# Substitutions in a minibinder against a Eubacterium haloacid dehalogenase superfamily protein

The target was a haloacid dehalogenase superfamily protein from Eubacterium (subfamily IA, variant 3, with DD or ED in the third motif), possibly a single domain of it.

Target sequence: MRNFKGAIFDLDGTLLDSMWIWDQIDIDFLAKRGFEVPEDYQRSIATMNSHETAVYTIKRFGLDEEPEELVREWLDMAKDAYANRLELKEGAYDYVRSLYEEGIRMSVATASDLELVLPALKRTGLFSMLDHVITVREVSRGKGFPDIYLESAARLGLDPGDCVVYEDILEGICAAKTGGFRTVAIREDCNSSSWEQIRKKADRSITSFRELISEGVTITI

Starting binder sequence: HDLEEIVRRLLERLSRDSEDDAEELRQFLRSFMRRRRAASGSSSSSSGSGSDQEERDLEELSELSPEEREEFQRALRRFMRQFRFAQALSELSQ

Computed backbone of the complex, before any changes:
Amino acid sequence: MRNFKGAIFDLDGTLLDSMWIWDQIDIDFLAKRGFEVPEDYQRSIATMNSHETAVYTIKRFGLDEEPEELVREWLDMAKDAYANRLELKEGAYDYVRSLYEEGIRMSVATASDLELVLPALKRTGLFSMLDHVITVREVSRGKGFPDIYLESAARLGLDPGDCVVYEDILEGICAAKTGGFRTVAIREDCNSSSWEQIRKKADRSITSFRELISEGVTITI
Amino acid sequence: HDLEEIVRRLLERLSRDSEDDAEELRQFLRSFMRRRRAASGSSSSSSGSGSDQEERDLEELSELSPEEREEFQRALRRFMRQFRFAQALSELSQ
Repeated sequence: MRNFKGAIFDLDGTLLDSMWIWDQIDIDFLAKRGFEVPEDYQRSIATMNSHETAVYTIKRFGLDEEPEELVREWLDMAKDAYANRLELKEGAYDYVRSLYEEGIRMSVATASDLELVLPALKRTGLFSMLDHVITVREVSRGKGFPDIYLESAARLGLDPGDCVVYEDILEGICAAKTGGFRTVAIREDCNSSSWEQIRKKADRSITSFRELISEGVTITI
Repeated sequence: HDLEEIVRRLLERLSRDSEDDAEELRQFLRSFMRRRRAASGSSSSSSGSGSDQEERDLEELSELSPEEREEFQRALRRFMRQFRFAQALSELSQ
């Protein structure tokens, strides 16, 4: 028997190499129209909703389009990336498969919408190995709190102490620990400024899932 | 720009569109400020709970260091990207 019976995975930045796609959507969208993304673009839109971003973008670049057209195109580009192009992080498939073959119960806990993430899970082959997928919309509080991990463990029929949570962000690691879970942190470059805090907080830290495979057995924490 | 004012405006806008979305932003802010207080070495937890905690969190945005401000802006951007997708889906499904 492993020293854990369940595994609860974050998706974006953990199993899925997806954090770069949002910047790439901006690059591709503007390149189609003959523009480069200005250095200040991401900061300028950081607190805007989709409509505000579209209005701003139209004004900034003098586009002859309606805000709804931009929003629809961005949505389609995101859906296409998840459904057809985004790849798993190094070693993620093999690790999840090794846990599956060993009878470890597994779930994905995500802050993203199911419509976006399910096609990615199906295409990459992960979906058939998961007992369930849970989103923050199904719990009272988001990933700053243990709610999603606690609910996931409950659906797996396990206590938090029998589960491991895999996450790439500090707030997810902290929240999981508060819920009584053991934690594995995965390096994600867009969180590099927080990495030292994440490493200190998590029970284990890795830069690639191959590290967990090369040990020849499941994680001992 | 004043992050406190920006976040207050964002909360007001989200509340008009969806109280669930506004609540998610409130929880995001609360979680960030709890981690900030813990990282500063403060051992005392606030005994004041309930409605006053949100206001304290908002006011603390004006007190962030330059490094904390950059971290907050990056975290907020990641948070808002997920909202932008969900909002777009809702707007276009009519």

No binding measurements entered this work, and every structure and effect described was predicted.

## Scattered sites on binder helices 1, 2 and 4

Ser31 to Lys, in binder helix 2, seemed to diminish predicted affinity. Neither the starting binder nor the variant could be placed reliably on the target, so contacts offered no explanation. The starting binder remained the parent sequence.

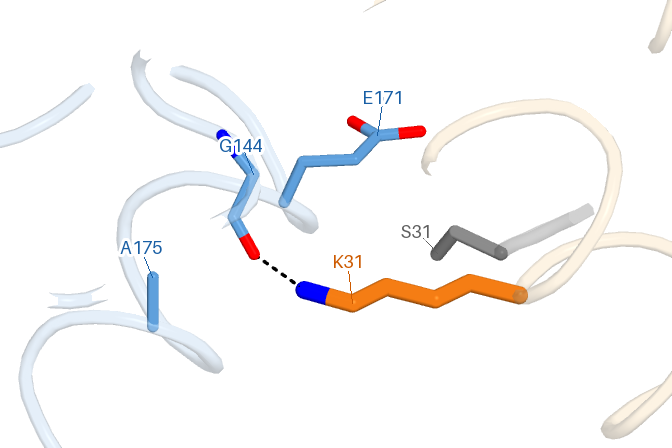
Ser31 to Lys near target Gly144, Glu171 and Ala175, with the old binder laid onto the new pose, the old side chain gray, the new one orange and target residues blue. In every panel, a dashed line is a polar contact in that particular model; the text follows the consensus of the predictions, so the two can differ.

The Ile6 to Val variant, in helix 1, did essentially nothing to predicted binding relative to the parent sequence. The side chain became one carbon smaller, the binding mode stayed uncertain, and Ile6 was retained.

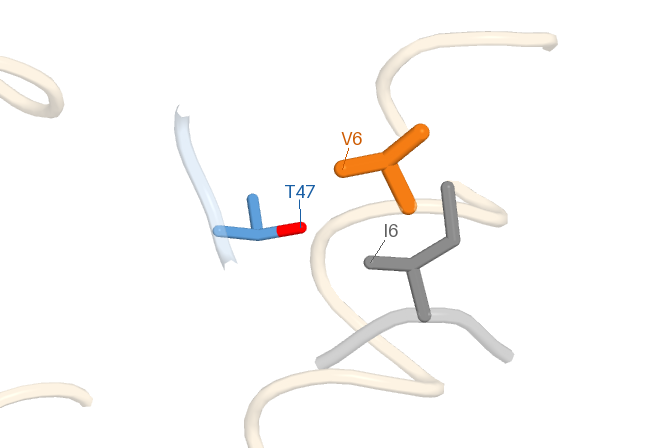
Ile6 to Val, with target Thr47.

Predicted binding with Arg84 to Asp, in helix 4, worsened. The substitution reversed a charge, but without a dependable pose for either sequence the loss could not be traced to a contact. It was dropped.

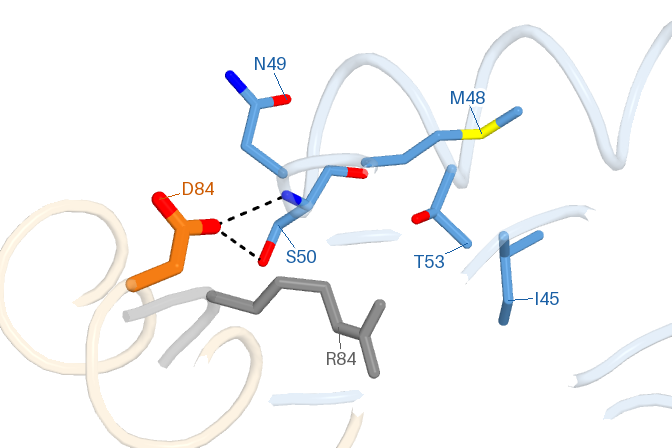
Arg84 to Asp, with target Ile45, Met48, Asn49, Ser50 and Thr53.

When introduced into helix 4, Arg78 to Gly had no appreciable effect on modelled binding. The pose was still unresolved, so removing this side chain revealed little about its role. Arg78 stayed.

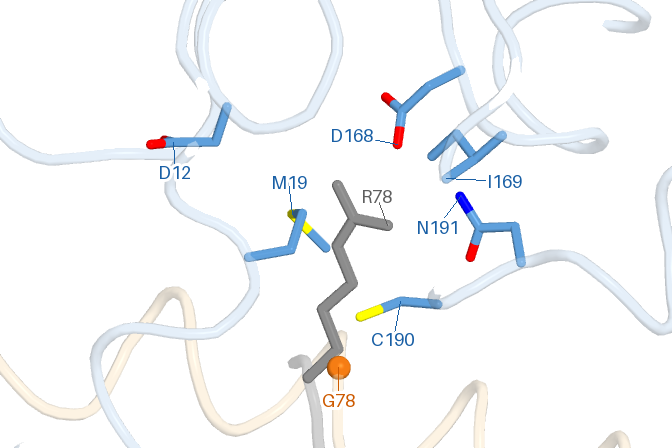
Arg78 to Gly, with target Asp12, Met19, Asp168 and Ile169.

Computed ranking placed Leu10 to Ala, in helix 1, above the parent sequence. A credible pose now emerged, with the binder's Ala10 resting against target Thr47. A methyl group may have allowed a close approach that leucine obstructed, although the earlier pose was too uncertain to confirm this. The variant became the parent sequence.

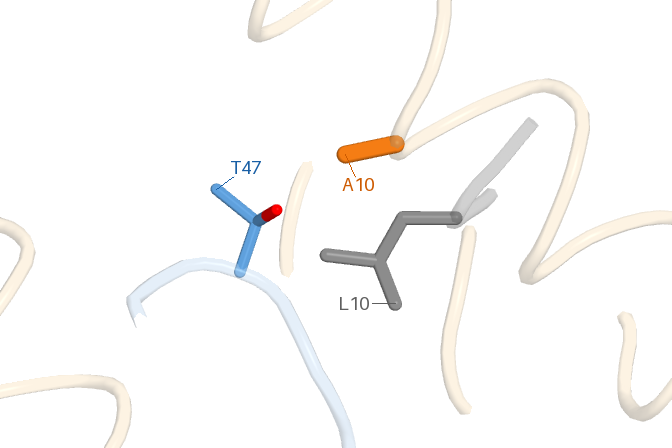
Leu10 to Ala, with target Thr47.

## Target Asp168, Asn49 and the Glu171 helix

Arg78 to His seemed to leave predicted affinity intact. The binder's arginine had formed salt bridges with target Asp10 and Asp168, hydrogen bonded to the Asp12 backbone, and lain against Met19 and Ile169. The shorter, largely neutral histidine met only target Cys190. New packing elsewhere, including binder Arg77 on target Gln42 and binder Arg84 on target Trp22, may have compensated. Arg78 was kept, though neither replacement suggested that its charge was essential.

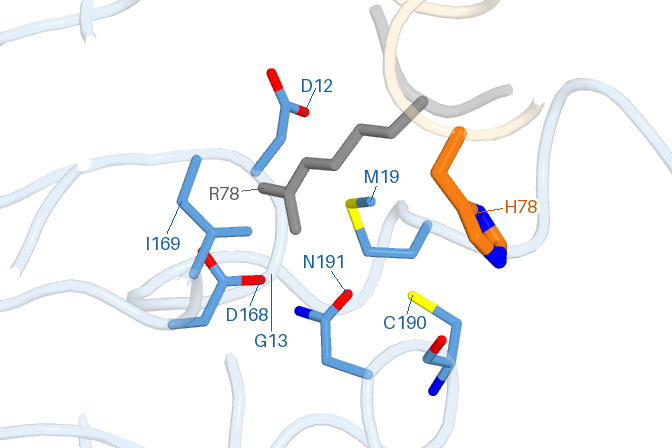
Arg78 to His, with target Asp12, Met19, Asp168, Ile169 and Cys190.

The Phe83 to Leu variant, in helix 4, made almost no difference to expected binding. Phenylalanine had only grazed target Asn49, and leucine found no lasting partner. Binder Ser31 also lost its contacts with target Gly144 and Phe145. The ring apparently contributed little at this stage, and the parent sequence was unchanged.

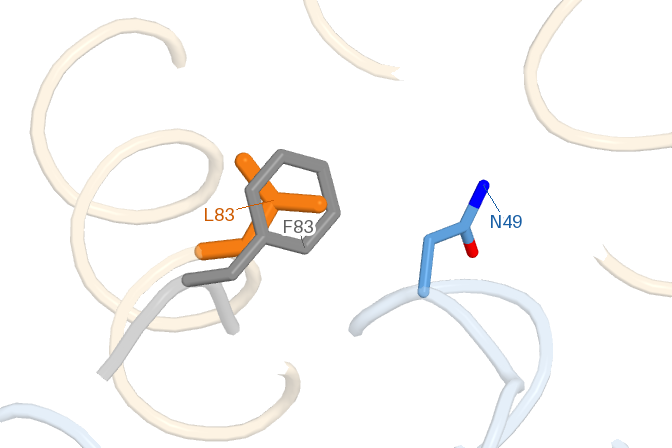
Phe83 to Leu, with target Asn49.

Predicted binding with Arg35 to Trp, in helix 2, improved greatly. Both side chains packed against target Glu171 and Cys174, and the arginine had made no salt bridge there. A broad, rigid indole probably covered this surface better than a flexible charged chain. Binder Arg77 also gained packing on target Gln42, as did binder Phe83 on target Asn49. Trp35 was carried forward.

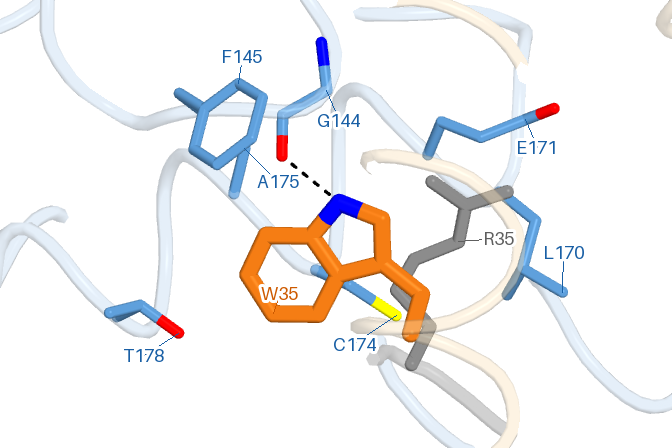
Arg35 to Trp, with target Phe145, Leu170, Glu171 and Cys174.

## Binder helix 4 at target Ser50

When introduced into this binder, Gln87 to Leu severely impaired predicted binding. Glutamine had packed on target Asn49 and hydrogen bonded to both the backbone and side chain of Ser50. Leucine, which has no polar side-chain atoms, merely brushed Asn49. Binder Leu14 and Phe83 also lost their packing on that target residue. The substitution was discarded.

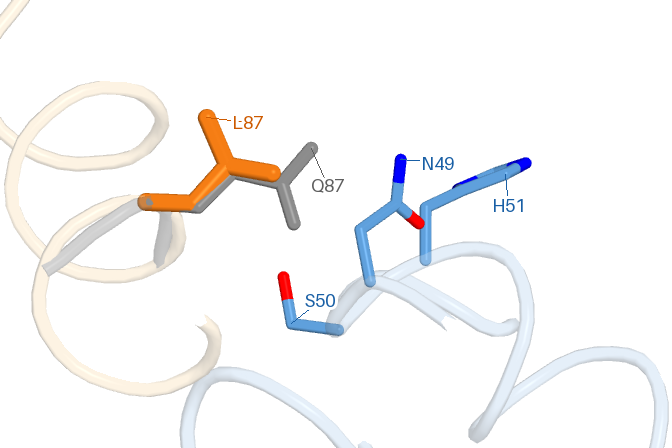
Gln87 to Leu, with target Asn49, Ser50 and His51.

Modelling put Gln87 to Met far below the parent sequence. Methionine has roughly the reach of glutamine, yet it held no stable contact with the target. Binder Arg84 gained a salt bridge with target Asp26 but lost its hydrogen bond to the target Ile45 backbone. Together, the two hydrophobic replacements suggested that the amide's bonds to target Ser50 mattered more than filling the space. Gln87 stayed.

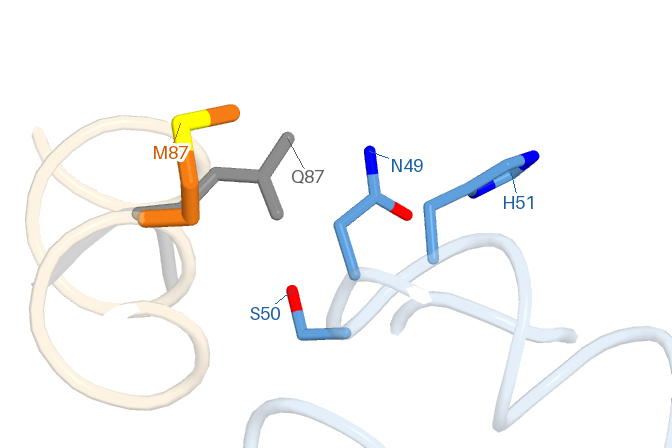
Gln87 to Met, with target Asn49, Ser50 and His51.

## The earlier turns of binder helix 4

Leu76 to Ala seemed to diminish predicted affinity sharply. Both residues made only glancing contact with target Ala46 and Thr47, so direct contacts did not explain the loss. However, binder Ala10 lost its packing on target Thr47, and binder Arg13 lost its hydrogen bond to that residue's backbone. Leucine may have braced the binder's helices in an arrangement that supported these contacts. It was retained.

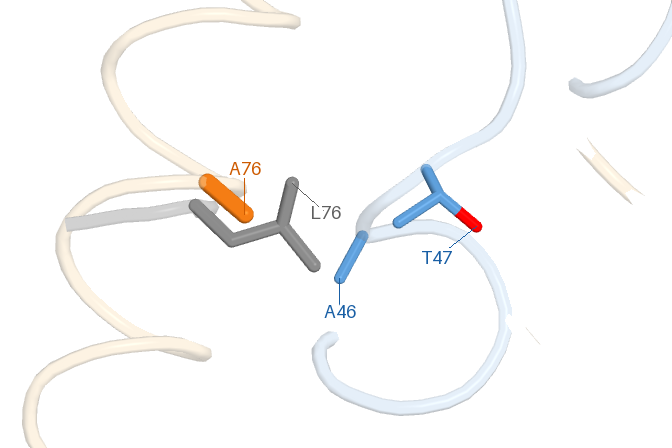
Leu76 to Ala, with target Ala46 and Thr47.

The Ala75 to Pro variant reduced expected binding by a wide margin. Alanine had lightly touched target Glu171, whereas proline had no consistent partner. Proline lacks a backbone amide hydrogen and tends to bend a helix, which could explain why distant contacts shifted. Binder Leu14 left target Asn49 and binder Arg34 left target Phe145, while binder Ile6 came to rest on target Thr47. The variant was set aside.

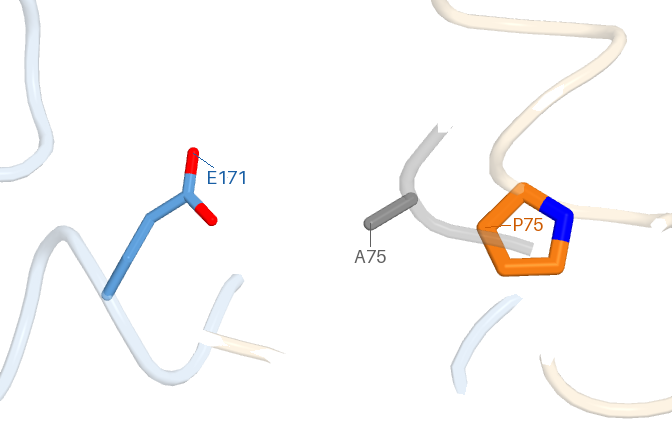
Ala75 to Pro, with target Glu171.

## The patch around target Trp22 and Leu75

Computed binding with Phe85 to Met, in helix 4, improved. Phenylalanine had packed against target Trp22, Leu75, Ala78, Asp113 and Leu116, and methionine kept Trp22, Leu75 and Ala78. Further along the binder, Leu92 gained packing on target Glu68 and Ser93 a hydrogen bond to target Lys79, while Gln87 lost its packing on target Asn49. The flexible side chain may have fitted this mostly hydrophobic patch more easily and let the end of the helix settle. This variant became the parent sequence.

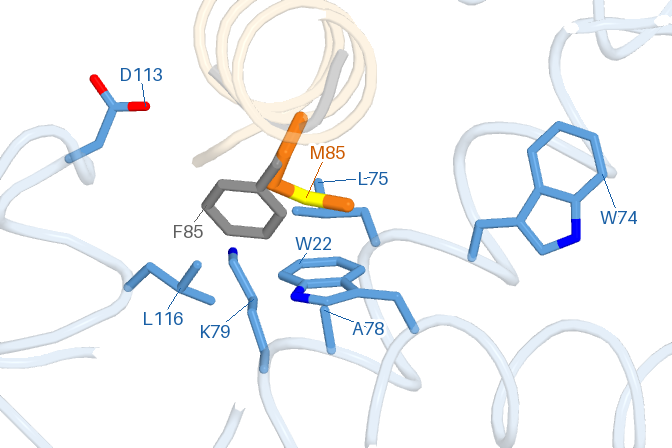
Phe85 to Met, with target Trp22, Leu75, Ala78, Asp113 and Leu116.

## Target Thr47 and the edge of the interface

When introduced into helix 1, Arg13 to Lys greatly weakened modelled binding. Lysine preserved the packing and salt bridge with target Glu52, but lost arginine's hydrogen bonds to the backbone and side chain of target Thr47. Binder Leu14 and Asp21 also let go of target Asn49, and binder Met80 of target Met48. Positive charge alone was apparently insufficient, perhaps because the branched guanidinium group could engage both partners at once. Arg13 was kept.

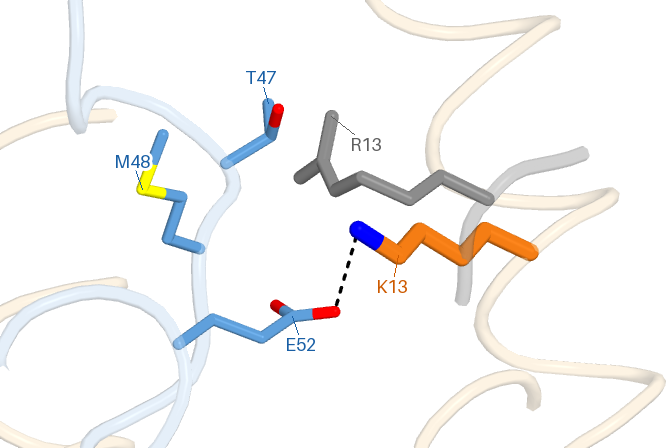
Arg13 to Lys, with target Thr47, Met48 and Glu52.

The prediction for Gln27 to Asp, in helix 2, was about level with that for the parent sequence. Neither residue kept up any contact with the target, which probably explained why the added charge was tolerated. The hydrogen bond from binder Ser93 to target Lys79 disappeared at no evident cost. The substitution was not adopted.

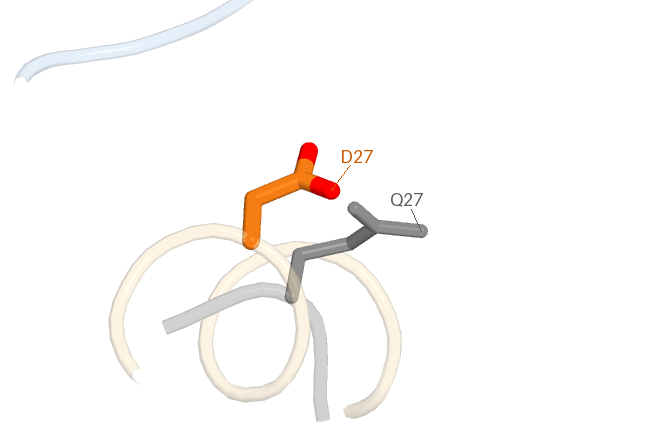
Gln27 to Asp, with no target residue close enough to be drawn.

## The resulting complex

The best design combined Leu10 to Ala, Arg35 to Trp and Phe85 to Met. Its predicted binding was far better than that of the starting binder, and its interface was modelled with confidence.

Final binder sequence: HDLEEIVRRALERLSRDSEDDAEELRQFLRSFMRWRRAASGSSSSSSGSGSDQEERDLEELSELSPEEREEFQRALRRFMRQFRMAQALSELSQ

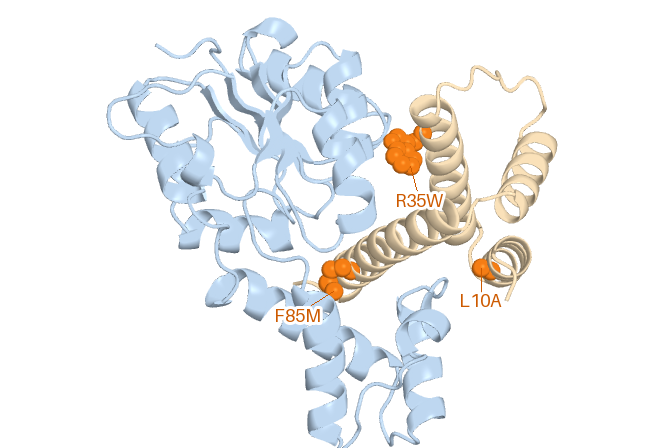
The whole final complex, with the target pale blue, the binder pale orange and the side chains that differ from the start as orange spheres.

## What the predictions favored for this target

The target stretch from Thr47 to Glu52 called for close fit and specific hydrogen bonds. The predictions favored a small residue at binder position 10 against Thr47, arginine at 13 linking Thr47 to Glu52, and glutamine at 87 bonding to Ser50. Binder Arg84 also hydrogen bonded to the backbone of target Ile45 and Met48 in the final model, although it was varied only while the pose was uncertain.

Two other surfaces favored nonpolar packing. Tryptophan at binder position 35 lay on target Leu170 and Glu171 in the final complex, and methionine was preferred to phenylalanine at 85, against target Trp22, Leu75 and Ala78. Binder positions 27, 78 and 83 tolerated the replacements tried, even though Arg78 made salt bridges.

The predictions argued against lysine at binder position 13, hydrophobic replacements at 87, and proline at 75 within helix 4. They also disfavored trimming Leu76 to alanine, even though that leucine hardly reached the target.